Student: A loop cysteine sits among the aromatic and charged residues of this site on a bacterial NifU N-terminal domain protein, from the NIF system for FeS cluster assembly.

The target is: MDLDPVTWFDEHFRNPRHAGSLPADDIDVGTGRVEDARSGDVTRLQVRIDKVSREILDARFKAYGCSFTIASASFITDLVIGRKMVSALAITLDEINEALSLPVTKRYCAELARDAMQLAVVDYETKQDAKAHVISEQNR

The starting 74-residue minibinder is: SLRRKFAALLERLKELFEKIRKEQREKAEEEGDDDEDAGFLIFKDFMKLLKKSDNEEYRAMAKEYDRLEKELKQ

Structure prediction before any mutation:
């Protein structure tokens, strides 16, 4: 009894969650940007992560691509808020592909979203390592 | 049915979205626009473009979408 023509994909495309930006210069914000060379699609994700709990407090995206690229970015940002950053990195491509019913030719869109998330976390961690060094020098 | 009409229109709109997004990206590249947000397009913005388009078919699609969506929410 699945007569609903509107899917999770359609919902995320028509009403994307968390479109927009976070202040990239904030110490607790990480930014990741990935481009697919063949399509030219671009996904940029930003996450705000709590230093103590290591939870993702907020996530925002901008994506320049087809409807599947938009929906994938919207889905992953909605999925990761409230998760520990370690758990967010464990999200598989299959989870995204299955949730949005991505056709095989568009599964690269899920990869863009996942890769952008990984880069955003790496960017955040780099900022924390740099700040920890500065704080250590100051406390001497 | 109403839901079938809406689904069919939405599929046409998704195809058009891809076309217009590519055109917007190509134009920004040709003009040398370095703005990271240049060509960013979400469905809401796309629908605004269709409503203001010189193309009568595009305007009609946007009107029909609004009509069907409103009826489905009742």
């Amino acid at each position: 009894m699945d007569l609903d023509p509107v899917t999770w994909f359609d919902e995320h495309f028509r009403n994307p969650r968390h479109a927009g930006s976070l202040p990239a210069d904030d110490i607790d914000v990480g930014t990741g940007r990935v481009e697919d060379a063949r399509s030219g699609d671009v996904t940029r994700l930003q996450v705000r992560i709590d230093k103590v709990s290591r939870e993702i407090l907020d996530a925002r995206f901008k994506a320049y691509g087809c409807s599947f690229t938009i929906a994938s970015a919207s889905f992953i940002t909605d999925l990761v808020i409230g998760r520990k950053m370690v758990s967010a990195l464990a999200i598989t491509l299959d989870e995204i592909n299955e949730a949005l019913s991505l056709p095989v030719t568009k599964r690269y869109c899920a990869e863009l979203a996942r890769d952008a998330m990984q880069l955003a976390v790496v960017d955040y961690e780099t900022k924390q390592d740099a700040k920890a060094h500065v704080i250590s020098e100051q406390n001497r | 049915s109403l839901r079938r009409k809406f689904a069919a229109l939405l599929e046409r709109l998704k195809e058009l979205f891809e076309k217009i997004r590519k055109e917007q990206r190509e134009k920004a590249e040709e003009e040398g626009d370095d703005d990271e947000d240049a060509g960013f397009l979400i469905f809401k913005d796309f629908m605004k473009l269709l409503k203001k388009s010189d193309n009568e078919e595009y305007r009609a699609m946007a009107k029909e979408y609004d009509r069907l969506e409103k009826e489905l929410k009742q």

How are candidates compared?

Tutor: Structures and outcomes alike are computed, with effects on binding read from modelled complexes rather than measured. Each candidate modifies the working design and replaces it only if it does better.

Student: The binder's Leu10, in helix 1, rests against target Asp10 and Arg14. What does leucine 10 to alanine do?

Tutor: It gives a poorer predicted binder, with no reliable placement on the target. Alanine is probably too short to cover that patch.

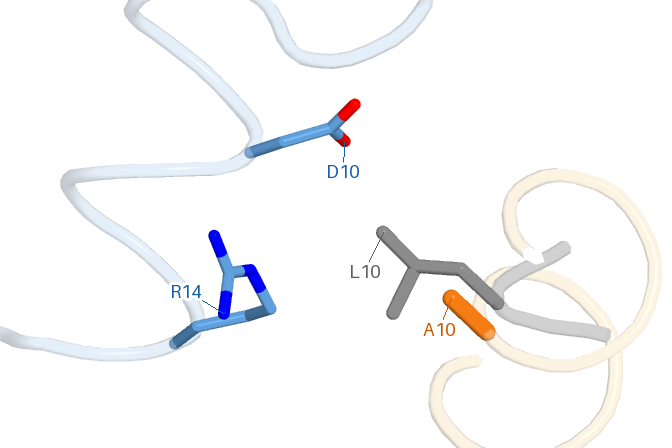
Leucine 10 to alanine, overlaid on the earlier pose, with the old side chain gray, the new orange, and target Asp10 and Arg14 blue. Here and below, any dashes link polar atoms that lie close in one sampled model; some don't hold up in repeat predictions, and the text doesn't count them.

Student: And lysine 14 to arginine? The lysine touches target Phe9 and Phe13 and forms a salt bridge with Asp10.

Tutor: That is a better predicted binder, so it becomes the working design. Arginine keeps the same partners, leaving the gain largely unexplained, though binder Arg25 no longer sits near the like-charged target Arg33.

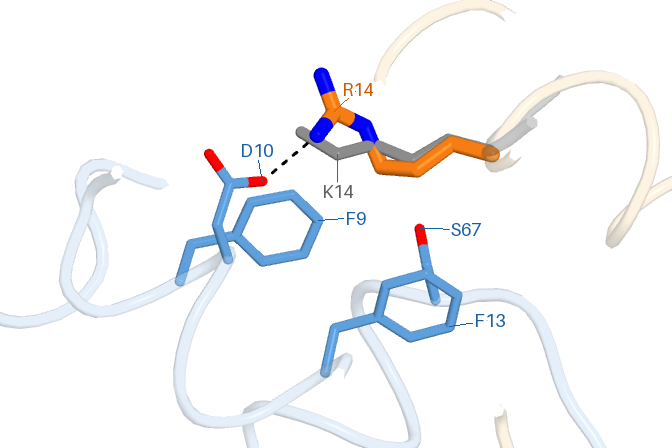
Lysine 14 to arginine, beside target Phe9, Asp10, Phe13 and Ser67.

Student: What about changing that arginine 14 to methionine, with phenylalanine 43 to tyrosine? Phe43, in helix 2, lies against target Phe13 and Arg14.

Tutor: The result is a far poorer predicted binder that docks uncertainly. Methionine cannot form the salt bridge, and tyrosine may bury a hydroxyl; either could matter.

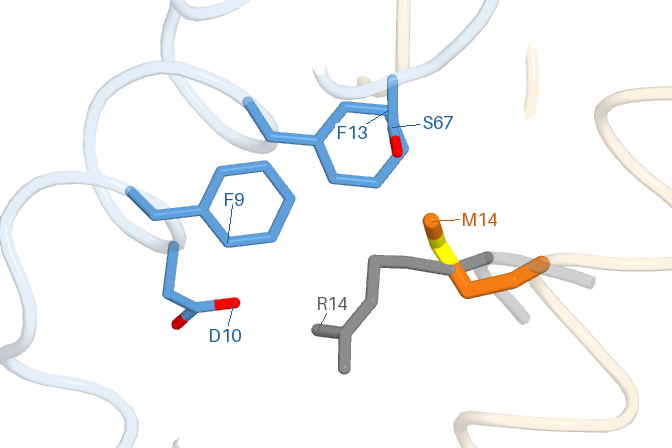
Arginine 14 to methionine, beside target Phe9, Asp10, Phe13 and Ser67.

Student: Next is leucine 10 to glutamate, facing target Asp10 and Arg14, with leucine 72 to methionine, at a helix 3 position without steady contact.

Tutor: This is a much poorer predicted binder, lacking a dependable pose. Repulsion from target Asp10 is plausible, though the pair cannot isolate it.

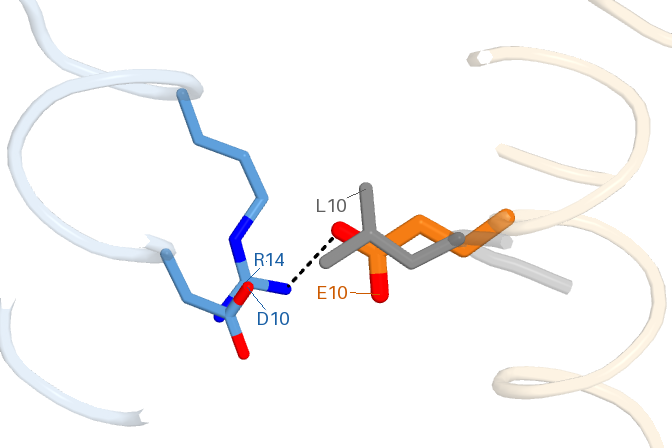
Leucine 10 to glutamate, near target Asp10 and Arg14.

Student: How about phenylalanine 6 to histidine with arginine 14 to lysine? Phe6 touches target Val6 and Arg14, and the binder's arginine meets target Phe9, Asp10 and Phe13.

Tutor: They make a poorer predicted binder, with no clear placement. Lysine undoes an earlier gain, and the more polar histidine may pack less well.

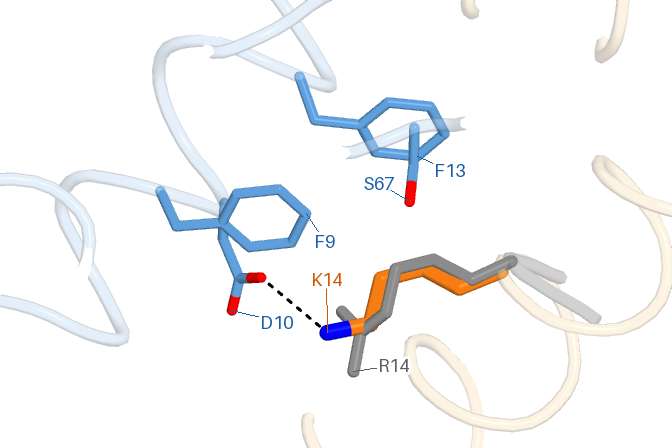
Arginine 14 to lysine, beside target Phe9, Asp10, Phe13 and Ser67.

Student: In the binder's loop, Glu36 only grazes target Arg44. What comes of glutamate 36 to aspartate?

Tutor: Predicted binding is about level, so Glu36 stays. Aspartate pairs with target Arg33 and makes a backbone hydrogen bond to Tyr64, apparently without net benefit.

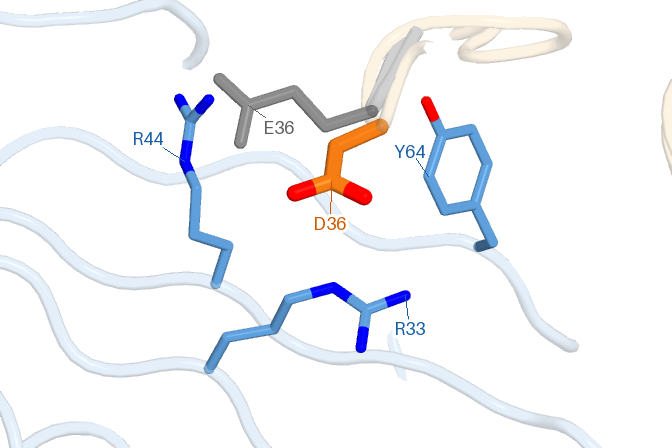
Glutamate 36 to aspartate, among target Arg33, Arg44 and Tyr64.

Student: And phenylalanine 6 to lysine alone, replacing the ring against target Val6 and Arg14?

Tutor: A poorer predicted binder results, its pose unsettled. Lysine probably sacrifices packing while bringing positive charge near the target's arginine.

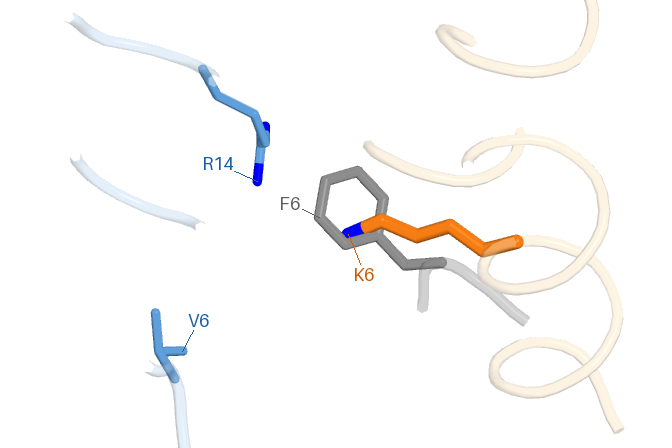
Phenylalanine 6 to lysine, near target Val6 and Arg14.

Student: Binder Arg3 touches target Pro5, and binder Phe43 covers target Phe13 and Arg14. What of arginine 3 to asparagine with phenylalanine 43 to arginine?

Tutor: That candidate is a far poorer predicted binder and finds no convincing pose. I suspect the charge replacing the ring, but Asn3 may contribute.

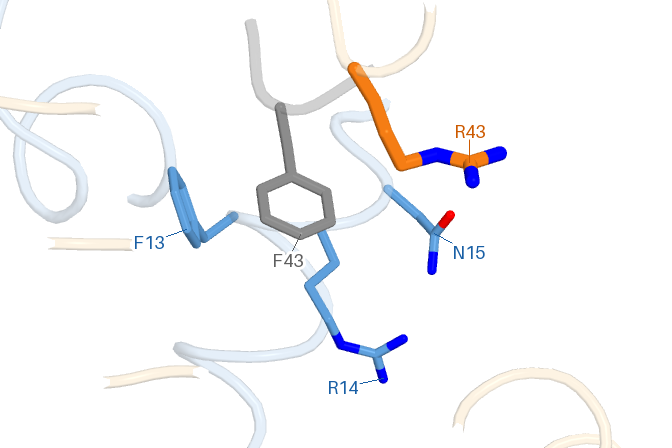
Phenylalanine 43 to arginine, overlaid on the earlier pose by target Phe13, Arg14 and Asn15.

Student: What does leucine 10 to glutamate do by itself, against target Asp10 and Arg14?

Tutor: It suffices to make a far poorer predicted binder, without a trustworthy pose. Alanine costs less, suggesting that an acid beside target Asp10 adds a penalty beyond lost packing.

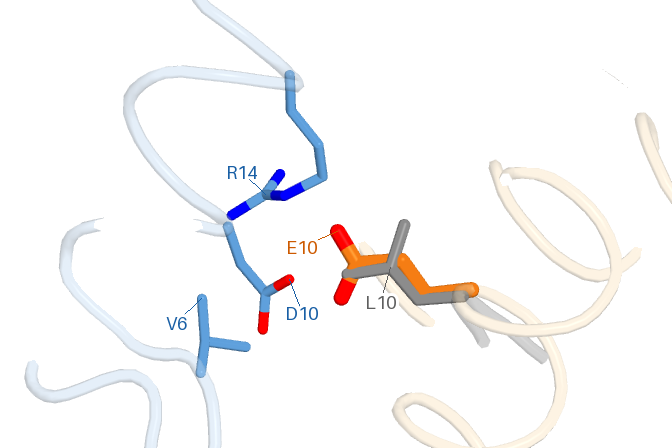
Leucine 10 to glutamate, overlaid on the earlier pose by target Val6, Asp10 and Arg14.

Student: Consider aspartate 37 to valine with phenylalanine 40 to methionine, in the loop. The aspartate forms salt bridges with target Arg44 and Lys62; the ring touches target Lys62 and Ala63.

Tutor: Together they give a better predicted binder, and both carry forward. Val37 contacts target Val42, Lys62, Ala63 and Tyr64, while Met40 lies along target Phe61, Lys62 and Ala63. Binder Arg21 also gains a hydrogen bond to target Tyr64. These strands seem to suit nonpolar packing, though neither substitution earns the credit alone.

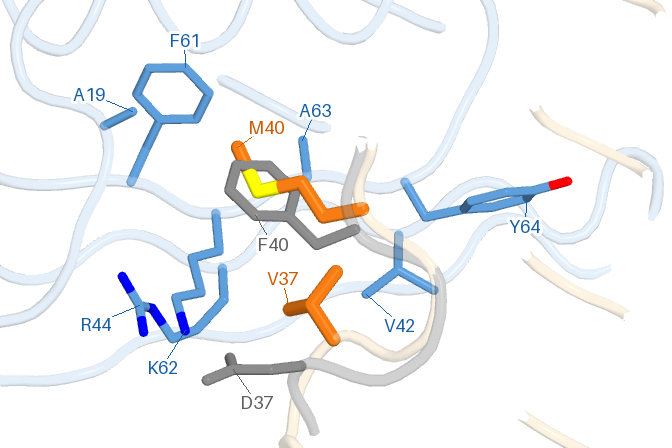
Aspartate 37 to valine and phenylalanine 40 to methionine, along target Val42 and Phe61 through Tyr64.

Student: Binder Glu36 now pairs with target Arg44 and makes a backbone hydrogen bond to Arg33, while binder Gly39 brushes target Tyr64. What about glutamate 36 to alanine with glycine 39 to serine?

Tutor: This is a better predicted binder and the new working design. Both new residues touch target Tyr64, and the alanine also reaches target Val42. Close packing may outweigh the lost polar contacts.

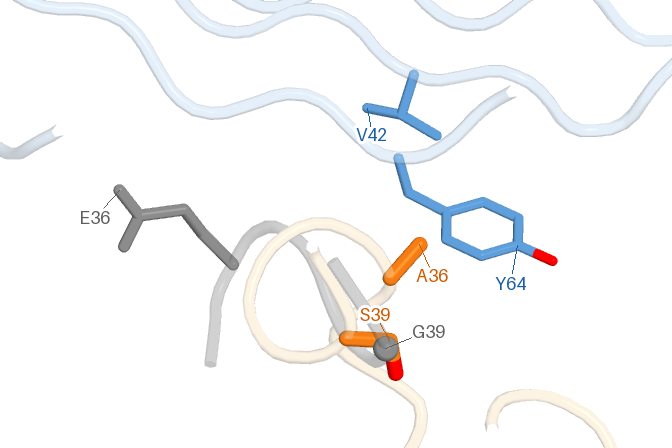
Glutamate 36 to alanine and glycine 39 to serine, by target Val42 and Tyr64, with the old binder overlaid on the new pose.

Student: And phenylalanine 6 to tyrosine with arginine 21 to glutamate? Phe6 meets target Val6 and Arg14. Binder Arg21 lies along target Tyr64, Gly65 and Cys66, hydrogen bonding to the first two.

Tutor: They yield a poorer predicted binder. Tyr6 keeps only target Val6, Glu21 keeps only target Gly65, and binder Arg14 loses its salt bridge. Any of these losses could contribute.

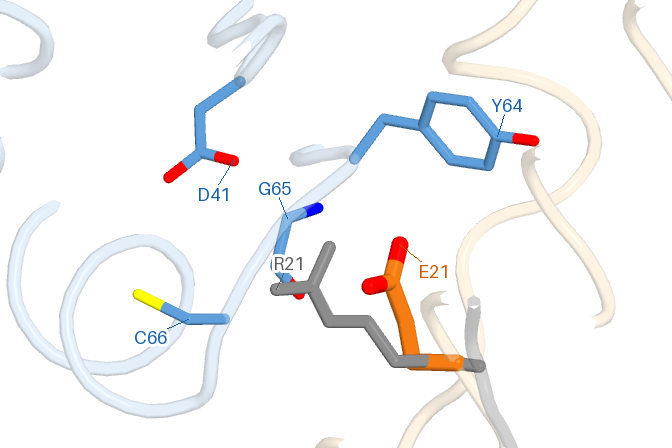
Arginine 21 to glutamate, near target Asp41, Tyr64, Gly65 and Cys66.

Student: How does valine 37 to tryptophan fare with tyrosine 65 to glutamine? Val37 touches target Val42 and Lys62; binder Tyr65, in helix 3, leans on and hydrogen bonds to target Arg14.

Tutor: It is a much poorer predicted binder, with no secure placement. Tryptophan may crowd the strands, and glutamine removes a ring from beside the arginine.

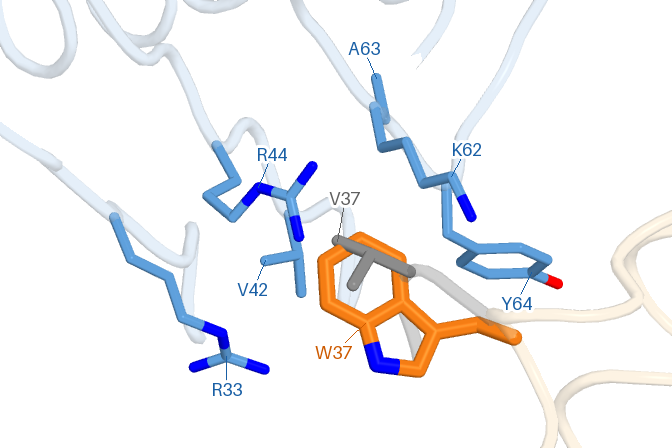
Valine 37 to tryptophan, overlaid on the earlier pose by target Val42, Lys62 and Tyr64.

Student: Then lysine 22 to glutamine with phenylalanine 43 to tryptophan? The lysine skims target Tyr64, and the ring sits on target Phe13 and Arg14.

Tutor: The pair makes a poorer predicted binder. Both positions keep their partners, so the contacts explain little, although binder Arg21 slips off target Cys66.

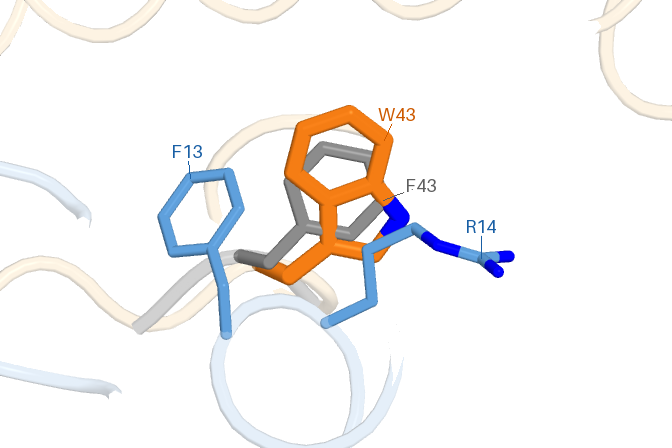
Phenylalanine 43 to tryptophan, against target Phe13 and Arg14.

Student: What about arginine 21 to glutamine, along target Tyr64 to Cys66, with valine 37 to aspartate, over target Val42 and Lys62?

Tutor: That is a poorer predicted binder. Gln21 loses target Cys66 and the hydrogen bond to Tyr64. Binder Asp37 pairs with target Arg33 but leaves Lys62, and the new salt bridge apparently cannot compensate.

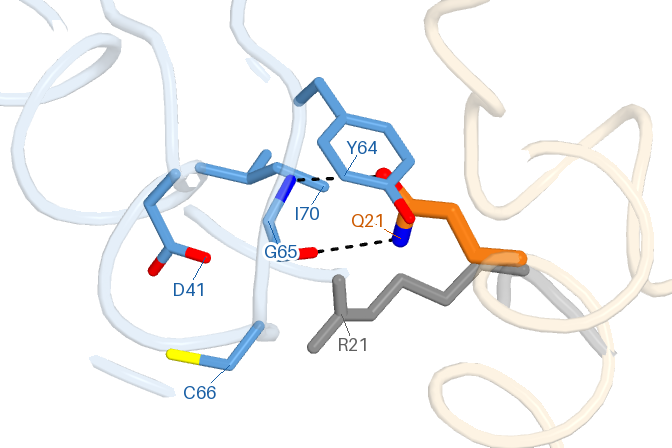
Arginine 21 to glutamine, near target Asp41, Tyr64, Gly65 and Cys66.

Student: Binder Glu18 touches target Cys66 and hydrogen bonds to the backbone of Ser67. What of glutamate 18 to tyrosine, plus phenylalanine 43 to glutamine over target Phe13 and Arg14?

Tutor: A far poorer predicted binder emerges, with its docking unresolved. Losing either the hydrogen bond or the aromatic packing could be responsible.

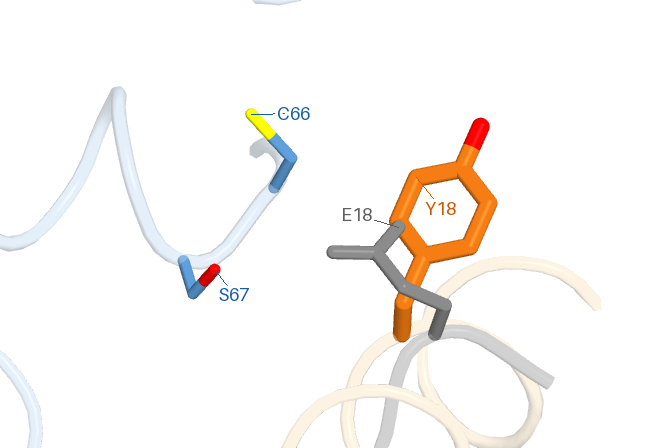
Glutamate 18 to tyrosine, overlaid on the earlier pose by target Cys66 and Ser67.

Student: And leucine 16 to valine with lysine 44 to proline? Neither old residue steadily touches the target.

Tutor: They produce a better predicted binder, and both are kept. Pro44 meets target Pro16, Val16 still makes no steady contact, and binder Phe17 leaves target Ile70. Proline may add packing and stiffen the start of helix 2, but valine could help indirectly.

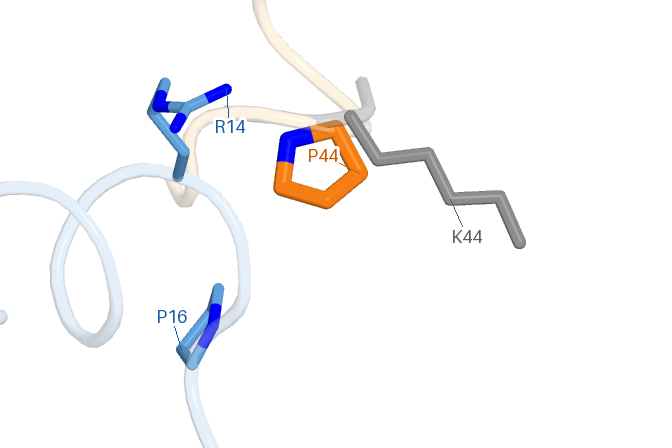
Lysine 44 to proline, beside target Arg14 and Pro16.

Student: What follows from arginine 25 to lysine with valine 37 to alanine? The arginine rests on target Tyr64, the valine on target Val42 and Lys62.

Tutor: The candidate is a far poorer predicted binder. Lys25 keeps its partner, but Ala37 loses steady contact, and binder Arg21 lets go of target Asp41 and Tyr64. Perhaps the valine helps hold this whole region in place.

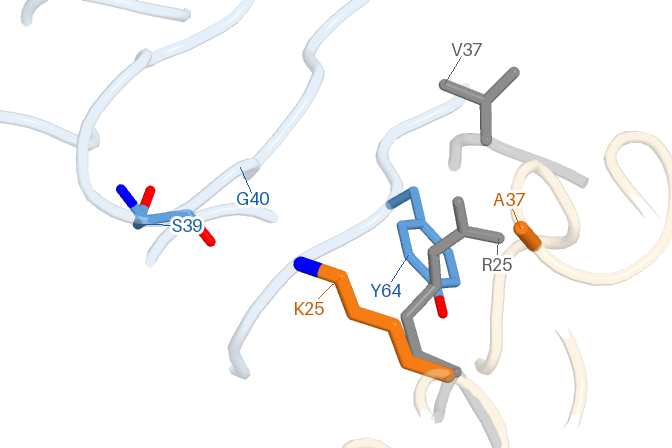
Valine 37 to alanine and arginine 25 to lysine, by target Ser39, Gly40 and Tyr64, with the old binder overlaid on the new pose.

Student: Target Arg14 has a hydrogen bond with binder Tyr65 and a salt bridge with binder Glu69. What about tyrosine 65 to tryptophan with glutamate 69 to serine?

Tutor: This gives a poorer predicted binder. Trp65 still touches the arginine, but both polar links vanish, as does its contact with binder Phe6. A ring alone seems insufficient.

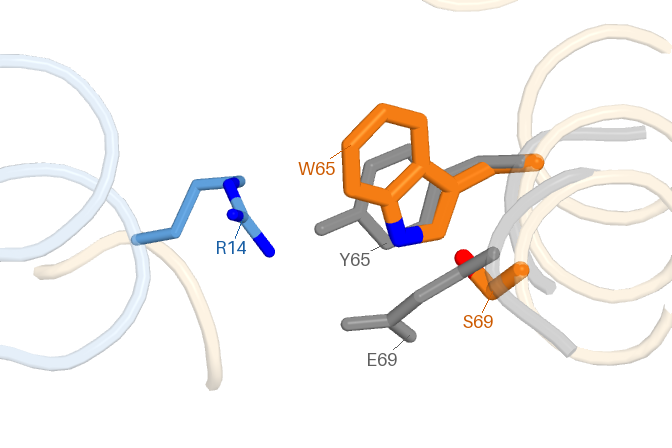
Tyrosine 65 to tryptophan and glutamate 69 to serine, around target Arg14.

Student: Which design comes out best overall?

Tutor: The one carrying Arg14, Val16, Ala36, Val37, Ser39, Met40 and Pro44, a far better predicted binder than the start, with a confidently modelled interface.

Its sequence is: SLRRKFAALLERLREVFEKIRKEQREKAEEEGDDDAVASMLIFPDFMKLLKKSDNEEYRAMAKEYDRLEKELKQ

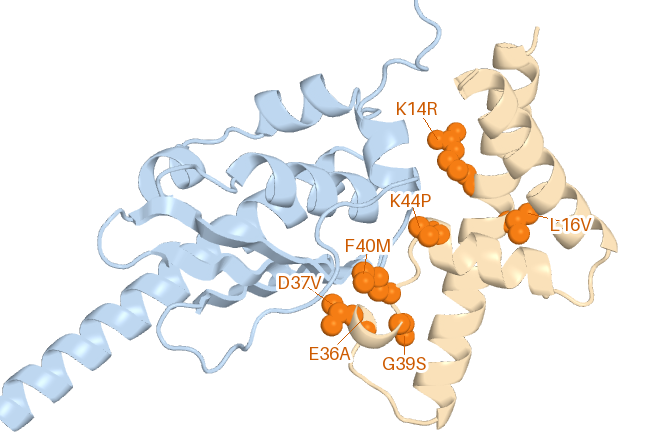
The final complex, with the target pale blue, the binder pale orange and the changed side chains as orange spheres.

Student: So what does this target want from a binder?

Tutor: The predictions favor surrounding target Arg14 with nonpolar side chains, the binder's Phe6, Leu10 and Phe43, while Tyr65 and Glu69 supply polar partners. Binder Arg14 and Phe17 cover target Phe13, and binder Ile42 and Pro44 meet target Pro16. Around the target's cysteine loop, they favor the binder's long, hydrogen-bonding Arg21 alongside Glu18. Over the strands, they favor uncharged binder residues: small ones at 36 and 39, valine at 37 and methionine at 40.

The clearest things to avoid in the binder are an acid or a very short side chain at 10, and lysine at 6. Replacing Phe43, Arg21, Val37 or Tyr65 also looks unfavorable, though that evidence comes only from paired substitutions.